A tyrosine in a loop is the landmark of this site on the bacterial very short patch repair endonuclease, alongside a helix that carries both nonpolar and polar side chains. The binder is a nanobody. All structures and binding effects here are computed predictions, not experimental results.

Target sequence: MDVHDKKTRSFNMSQIKSSGTKPEKTVRSLCHKLGLRFRLNRTIHGTKPDLVLVSRKLAVFVHGCFWHSHNCKFGNVYPKTNAIFWAEKRQRTLERDFQNIKNLEENSWSALVIWECDLKDLDKTQKIILDKISTLF

Starting nanobody: QVQLQESGGGLVQAGGSLRLSCAASGSISSSRMAGWYRQAPGKQREFVAISAGDITGSAGSVKGRFTISRDNAKNTVYLQMNSLEPEDTAVYYCNVIIRGQIYWGQGTQVTVSA

Backbone model:
């Protein structure tokens, strides 16, 4: 990924073109490399995943760390400007995330969340995907 | 899993005050976001007050009357409600966000009589 500086590799725009593109494209490319069949633009039990592994009943969501309040350095940010607006929106986003997972699980589907901060490390992201798939049998 | 329990609700005359407490079963010191919401019969749940980072704020309908605060040592979030009006009658719910997960309390009834 980053060729020179570990502390900046996650935000090095010139060195992470696959990470500098839409995060969803990065996940699709990884799934393709892993030989996994997936579909896009599917609504599953009222949820709109970024991609689905239909044969495995797995819905995959690619989450931005700020708006989905990930417990990482990108999600643990609390700007003073418009604080009430973004805090209320982040709470609504979390409630929707919870309801999406509940809807899927009540209908025998599984959910996998992939965080944008983790996409800087494709080996880790690959392990996350494969570990999740292994639990579906 | 963190459990939240609200308390301090009850019946109060218009113009009165109440302080709601939201006690957590585990540490909330790592949480930087908490809120209070309310739901009157037949209405949608609505925003009341929020704490995010170092900032607190409240809905326009309660601005200047309600103040959210927290005490991490007691794992408790508070809502101080002053100058209560009958329109403030509702079930009040607290929430906190801990490590990317939102947790809600069971609610406490506040009833404001004319």

At the start, the binder's Arg32 and Met33 rest on that tyrosine, Tyr78. CDR2 and framework Phe47 cover the target from Lys80 to Glu88, while CDR3 meets target Asn71, Gln91 and Leu94. Binder Tyr37 and Asn95 hydrogen-bond to target Gln91, and binder Trp104 to target Glu95.

The first mutant combines G53I in CDR2 with N95S and I97M in CDR3, and predicted affinity falls sharply. Beforehand, binder Gly53 grazes target Tyr78, Asn95 bonds to target Gln91, and Ile97 lies against target Gln91 and Leu94. The mutant cannot be placed reliably on the target, so there are no new contacts to explain the loss.

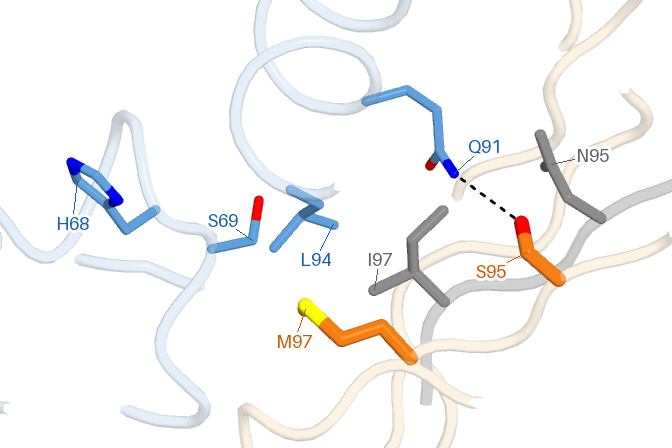
I97M and N95S, with old side chains in gray, new ones in orange, and target His68, Ser69, Gln91 and Leu94 in blue. Only one of the repeated predictions is pictured each time, with dashes for its possible hydrogen bonds; the discussion ignores those that don't recur across predictions.

With G57A in CDR2 and R99N and G100S in CDR3, the modelled interaction gets stronger. Both glycines only skim the target, whereas Ala57 meets target Ile84, and Ser100 hydrogen-bonds to the target's Ser69 backbone and touches its Trp115. Asn99 makes less contact with target Asn71 than arginine does. Small side chains plausibly fill unused space, though no single swap can be credited. This becomes the working design.

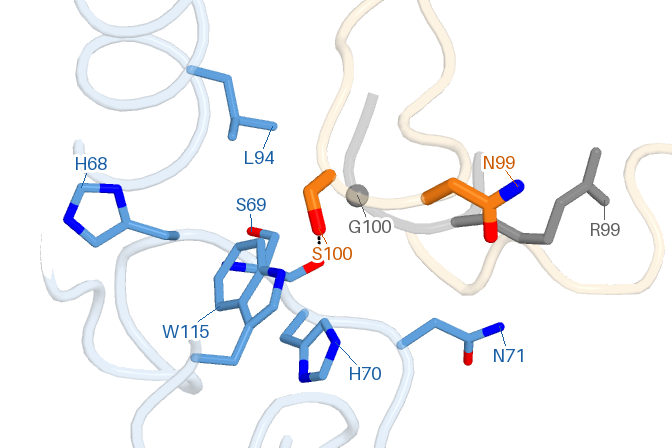
G100S and R99N beside target His68 to Asn71, Leu94 and Trp115.

The CDR3 swaps N95F, I97F and I102V send computed binding far down. Phe95 touches target Gln91 but cannot replace asparagine's hydrogen bond. Phe97 reaches the same glutamine, and the shorter Val102 leaves it. Binder Ser100 also loses both its contacts, suggesting that the two rings displace CDR3.

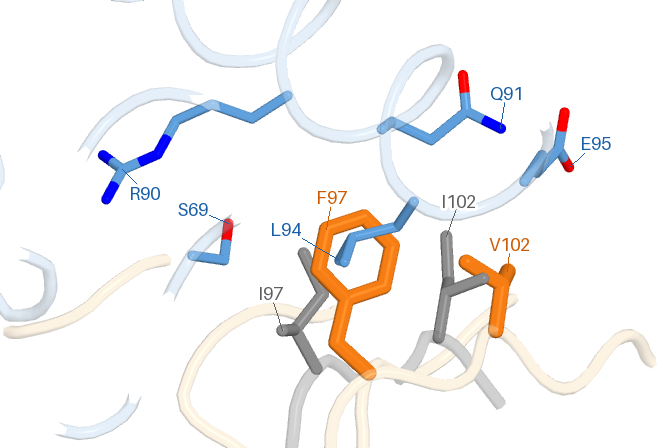
I97F and I102V facing target Gln91, Leu94 and Glu95.

R32N and M33Q, both in CDR1, leave predicted affinity about the same. Asn32 lets go of target Tyr78. Gln33 gives up methionine's contacts with target Tyr78, Trp86 and Arg90, but stays on Ala87 and bonds to its backbone. That bond and a new one from the binder's Ser31 backbone to target Tyr78 may offset the losses. Neither swap is kept.

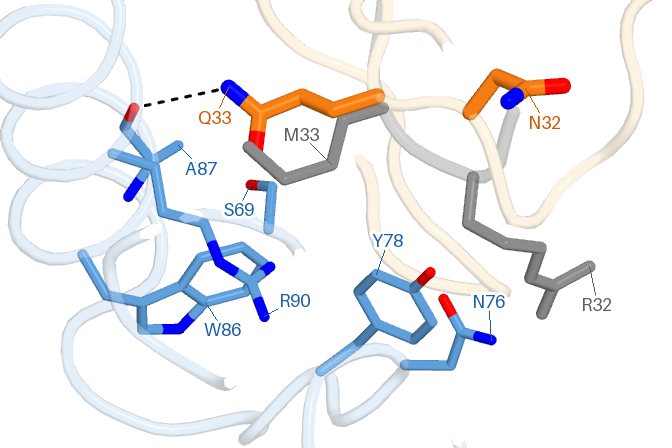
M33Q and R32N with target Tyr78, Trp86, Ala87 and Arg90.

A mutant carrying M33I in CDR1 and the CDR3 reversions N99R and S100G is predicted to bind much more weakly. Ile33 keeps most of methionine's partners, exchanging target Ala87 for Gln91, and Arg99 returns to target Asn71. Gly100 loses the hold on target Ser69 and Trp115. That is a likely cost, though the branched isoleucine may also fit less well.

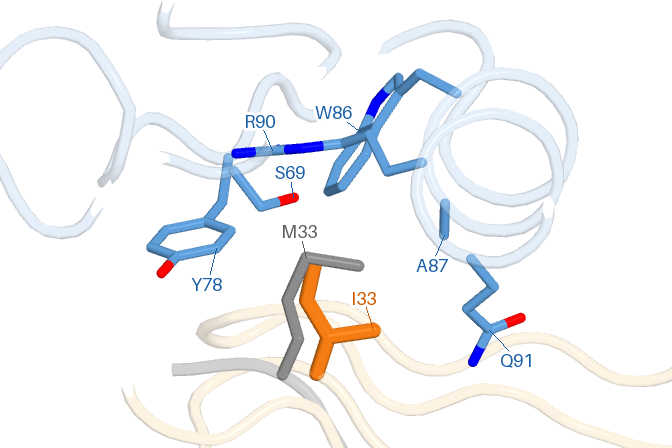
M33I among target Tyr78, Trp86, Ala87, Arg90 and Gln91.

Computed binding goes down with I50Y and I55L in CDR2 plus S100D in CDR3. Tyr50 still meets only target Ala87, and Leu55 keeps target Lys80 while losing Tyr78 and Ala83. Asp100 shifts from target Ser69 and Trp115 to His70 and the Asn71 backbone. Binder Arg32 gains hydrogen bonds, but these apparently do not repay the lost packing, which includes that of binder Met33 on target Ala87 and Arg90.

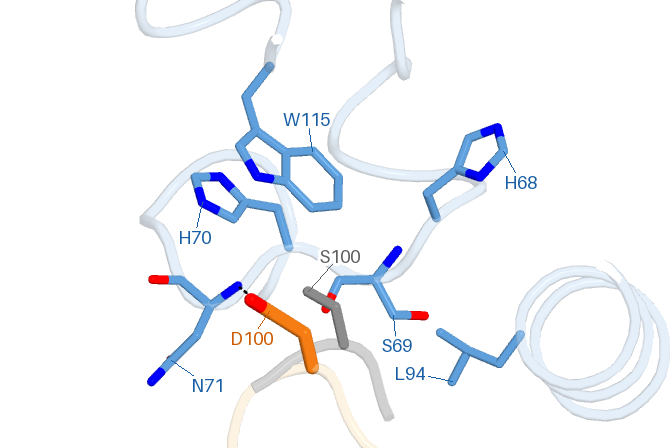
S100D near target Ser69, His70, Asn71 and Trp115.

Pairing R32Y in CDR1 with A52F in CDR2 makes the modelled interaction much weaker. Tyr32 hardly reaches target Tyr78, while Phe52 leaves alanine's place on target Trp86 for Tyr78 and Ala83. Binder Met33 loses target Arg90, and binder Trp104 its bond to Glu95. A ring at position 52 may be too bulky for the nanobody to sit as before.

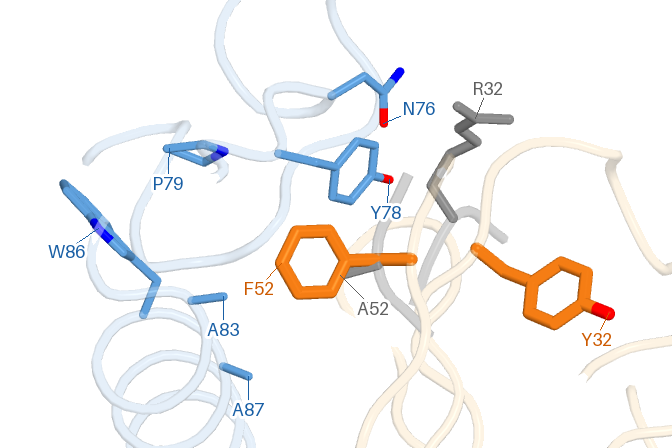
A52F and R32Y with target Tyr78, Ala83 and Trp86.

After R32N in CDR1 and T56L in CDR2, computed binding is essentially unchanged. Position 56 makes no lasting contact with either side chain. Asn32 only brushes target Tyr78, which again gains a bond from the binder's Ser31 backbone. The arginine therefore looks dispensable, but the working design stays as it is.

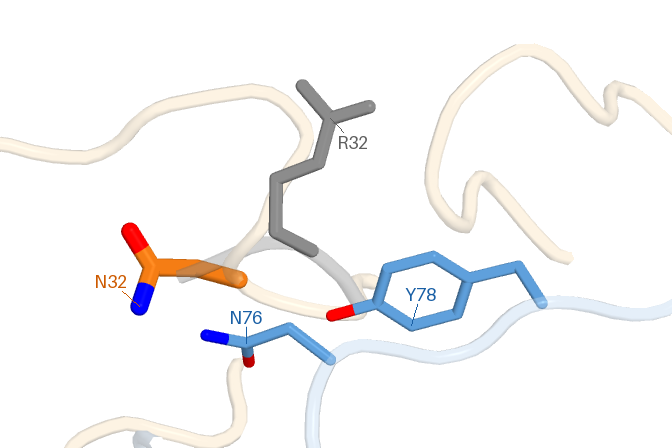
R32N next to target Asn76 and Tyr78.

R32L in CDR1, with I55P and S58P in CDR2, makes the nanobody far less likely to bind, by the model. Leu32 adds target Ser69 and Asn76 to its Tyr78 contact, but Pro55 abandons target Tyr78, Lys80 and Ala83. Binder Pro58 moves to target Lys80, and Ala57 from target Ile84 to Tyr78. Prolines restrict the backbone, and these two probably reshape CDR2.

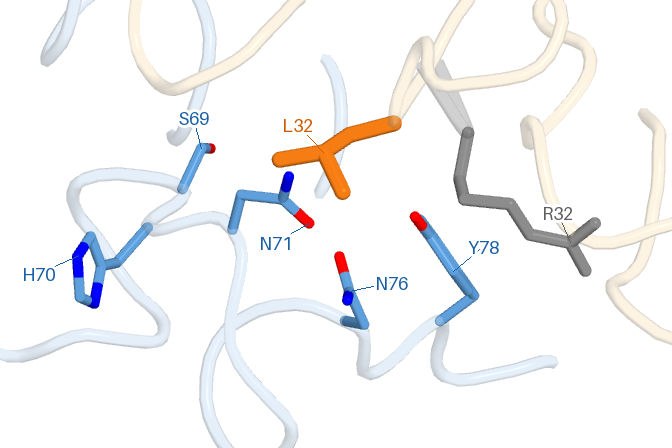
R32L alongside target Ser69, Asn76 and Tyr78.

Predicted affinity falls when R32Y in CDR1 accompanies I50S in CDR2. Tyr32 finds no stable partner, and Ser50 scarcely reaches target Ala87, which isoleucine covers. Binder Met33 also loses that alanine, and binder Ala52 loses target Trp86. A small polar side chain seems a poor match for this nonpolar stretch of helix.

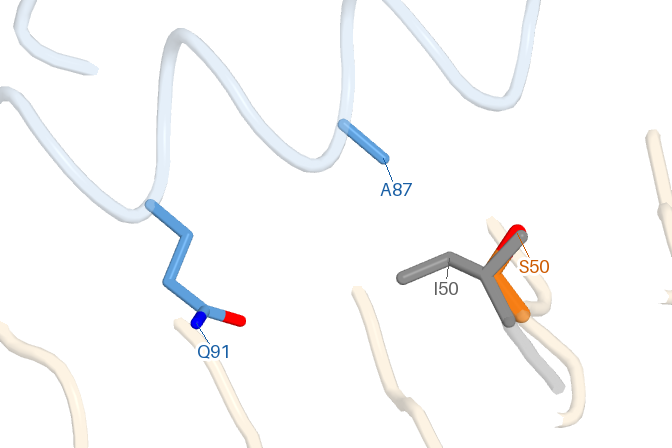
I50S opposite target Ala87 and Gln91.

The mutant with S30Y in CDR1 and I97D in CDR3 is predicted to bind more weakly. Position 30 stays clear of the target. Asp97 still touches target Leu94, but a charge beside leucine probably pays for shedding water without finding a partner. The salt bridge from binder Arg45 to target Glu95 also disappears.

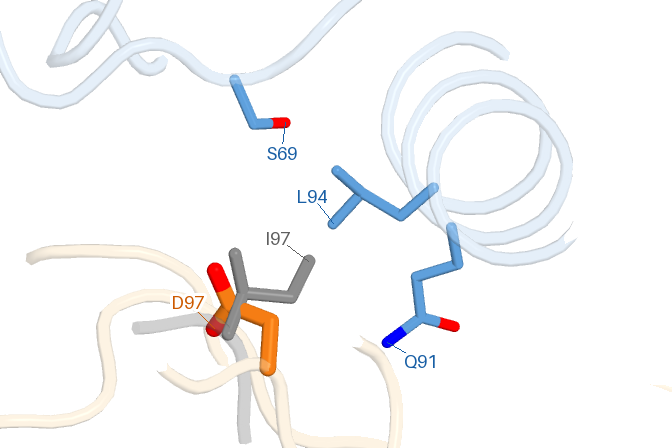
I97D with target Ser69, Gln91 and Leu94.

S30Q in CDR1, together with N95G and I97V in CDR3, lowers computed binding. Gln30 just grazes target Asn71, Gly95 has no side chain to bond with target Gln91, and Val97 stays on target Leu94 with one carbon fewer. The missing bond and thinner coverage of the helix could both contribute.

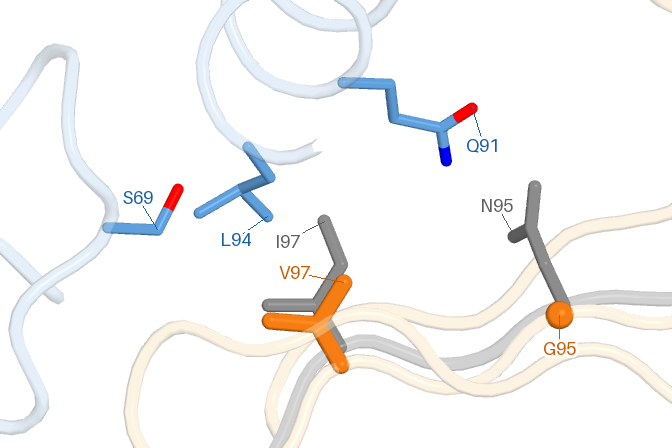
I97V and N95G near target Ser69, Gln91 and Leu94.

With R32T in CDR1 and I55L in CDR2, predicted affinity rises. Thr32 releases target Tyr78. Leu55 keeps target Tyr78 and Lys80 and exchanges Ala83 for Trp86, which binder Ile50 now reaches too. Binder Ser100 adds a backbone-to-backbone bond with target Ser69. Better coverage of the tryptophan may explain the gain, but it would depend on context, since Leu55 misses that ring when combined with I50Y and S100D. Both swaps join the working design.

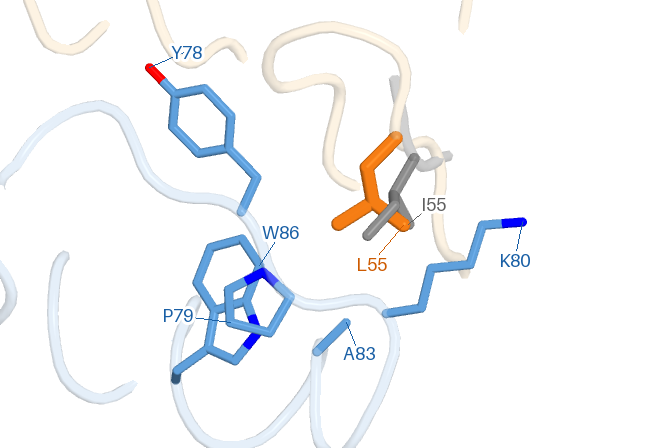
I55L among target Tyr78, Lys80, Ala83 and Trp86.

A59L in CDR2 and S100K in CDR3 weaken the modelled interaction greatly. Leu59, like alanine, only skims target Ile84. Lys100 keeps target Trp115 but loses both bonds to Ser69, and the binder's Asn99 and Trp104 lose theirs to target Asn71 and Glu95. The long, charged side chain probably cannot tuck against the target loop as serine does.

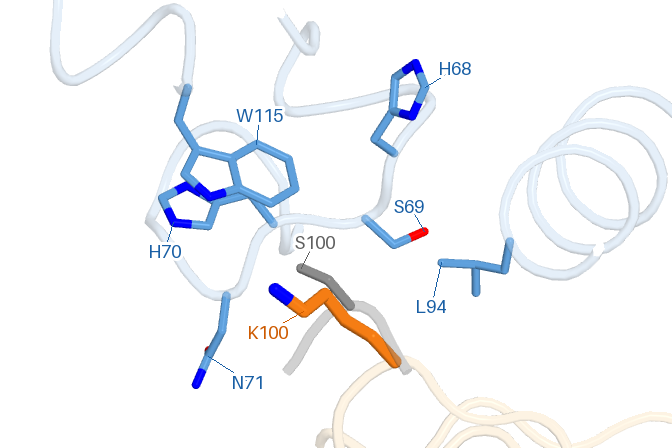
S100K beside target Ser69, Asn71 and Trp115.

Computed binding drops steeply with G53Q in CDR2 and I97L in CDR3. Gln53 settles against target Tyr78, which glycine only grazes, and Leu97 retains target Leu94. The contacts do not explain this result.

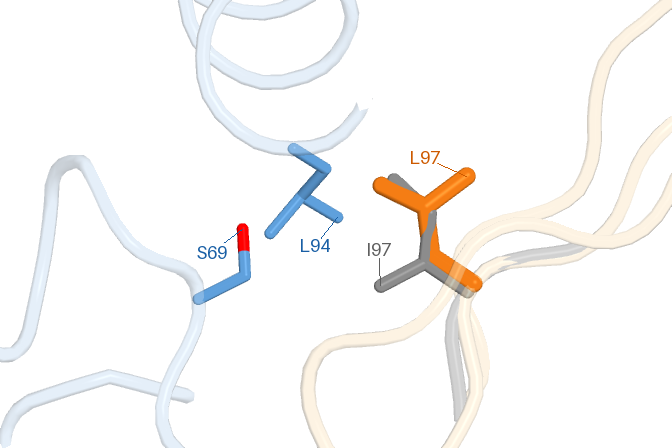
I97L with target Ser69 and Leu94.

The best design overall carries R32T, I55L, G57A, R99N and G100S. It is predicted to bind much more tightly than the start, with a confidently modelled interface.

Final nanobody: QVQLQESGGGLVQAGGSLRLSCAASGSISSSTMAGWYRQAPGKQREFVAISAGDLTASAGSVKGRFTISRDNAKNTVYLQMNSLEPEDTAVYYCNVIINSQIYWGQGTQVTVSA

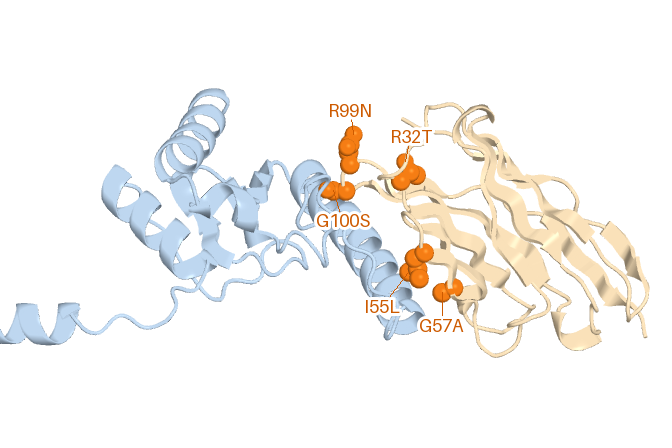
The final complex, with the target pale blue, the binder pale orange and side chains that differ from the start as orange spheres.

The predictions favor a binder that covers the target's helix and Tyr78 with nonpolar side chains and meets the Ser69 to Asn71 loop with small polar ones. Binder Met33, Ile50, Ala52 and Leu55 cover the patch formed by target Tyr78, Trp86 and Ala87, while binder Ile97 and Ile102 cover target Leu94. At the loop, the preferred pair is Ser100, bonding to the target's Ser69 backbone, and Asn99, bonding to its Asn71. The framework contributes too, with Phe47 on target Ile84 and Glu88, Tyr37 on target Gln91, and Arg45 and Trp104 on target Glu95. Binder position 32 needs no contact, and a modest polar residue serves there.

The predictions disfavor glycine or a charge at binder position 100, a ring at 52, serine or tyrosine at 50, and prolines in CDR2. Every mutant that replaces binder Gly53, Asn95 or Ile97 also loses predicted affinity, so these are best retained, even though Asn95 makes no steady contact in the final complex. Each of these cautions rests on swaps made in combination, so the cost of any one alone remains an inference.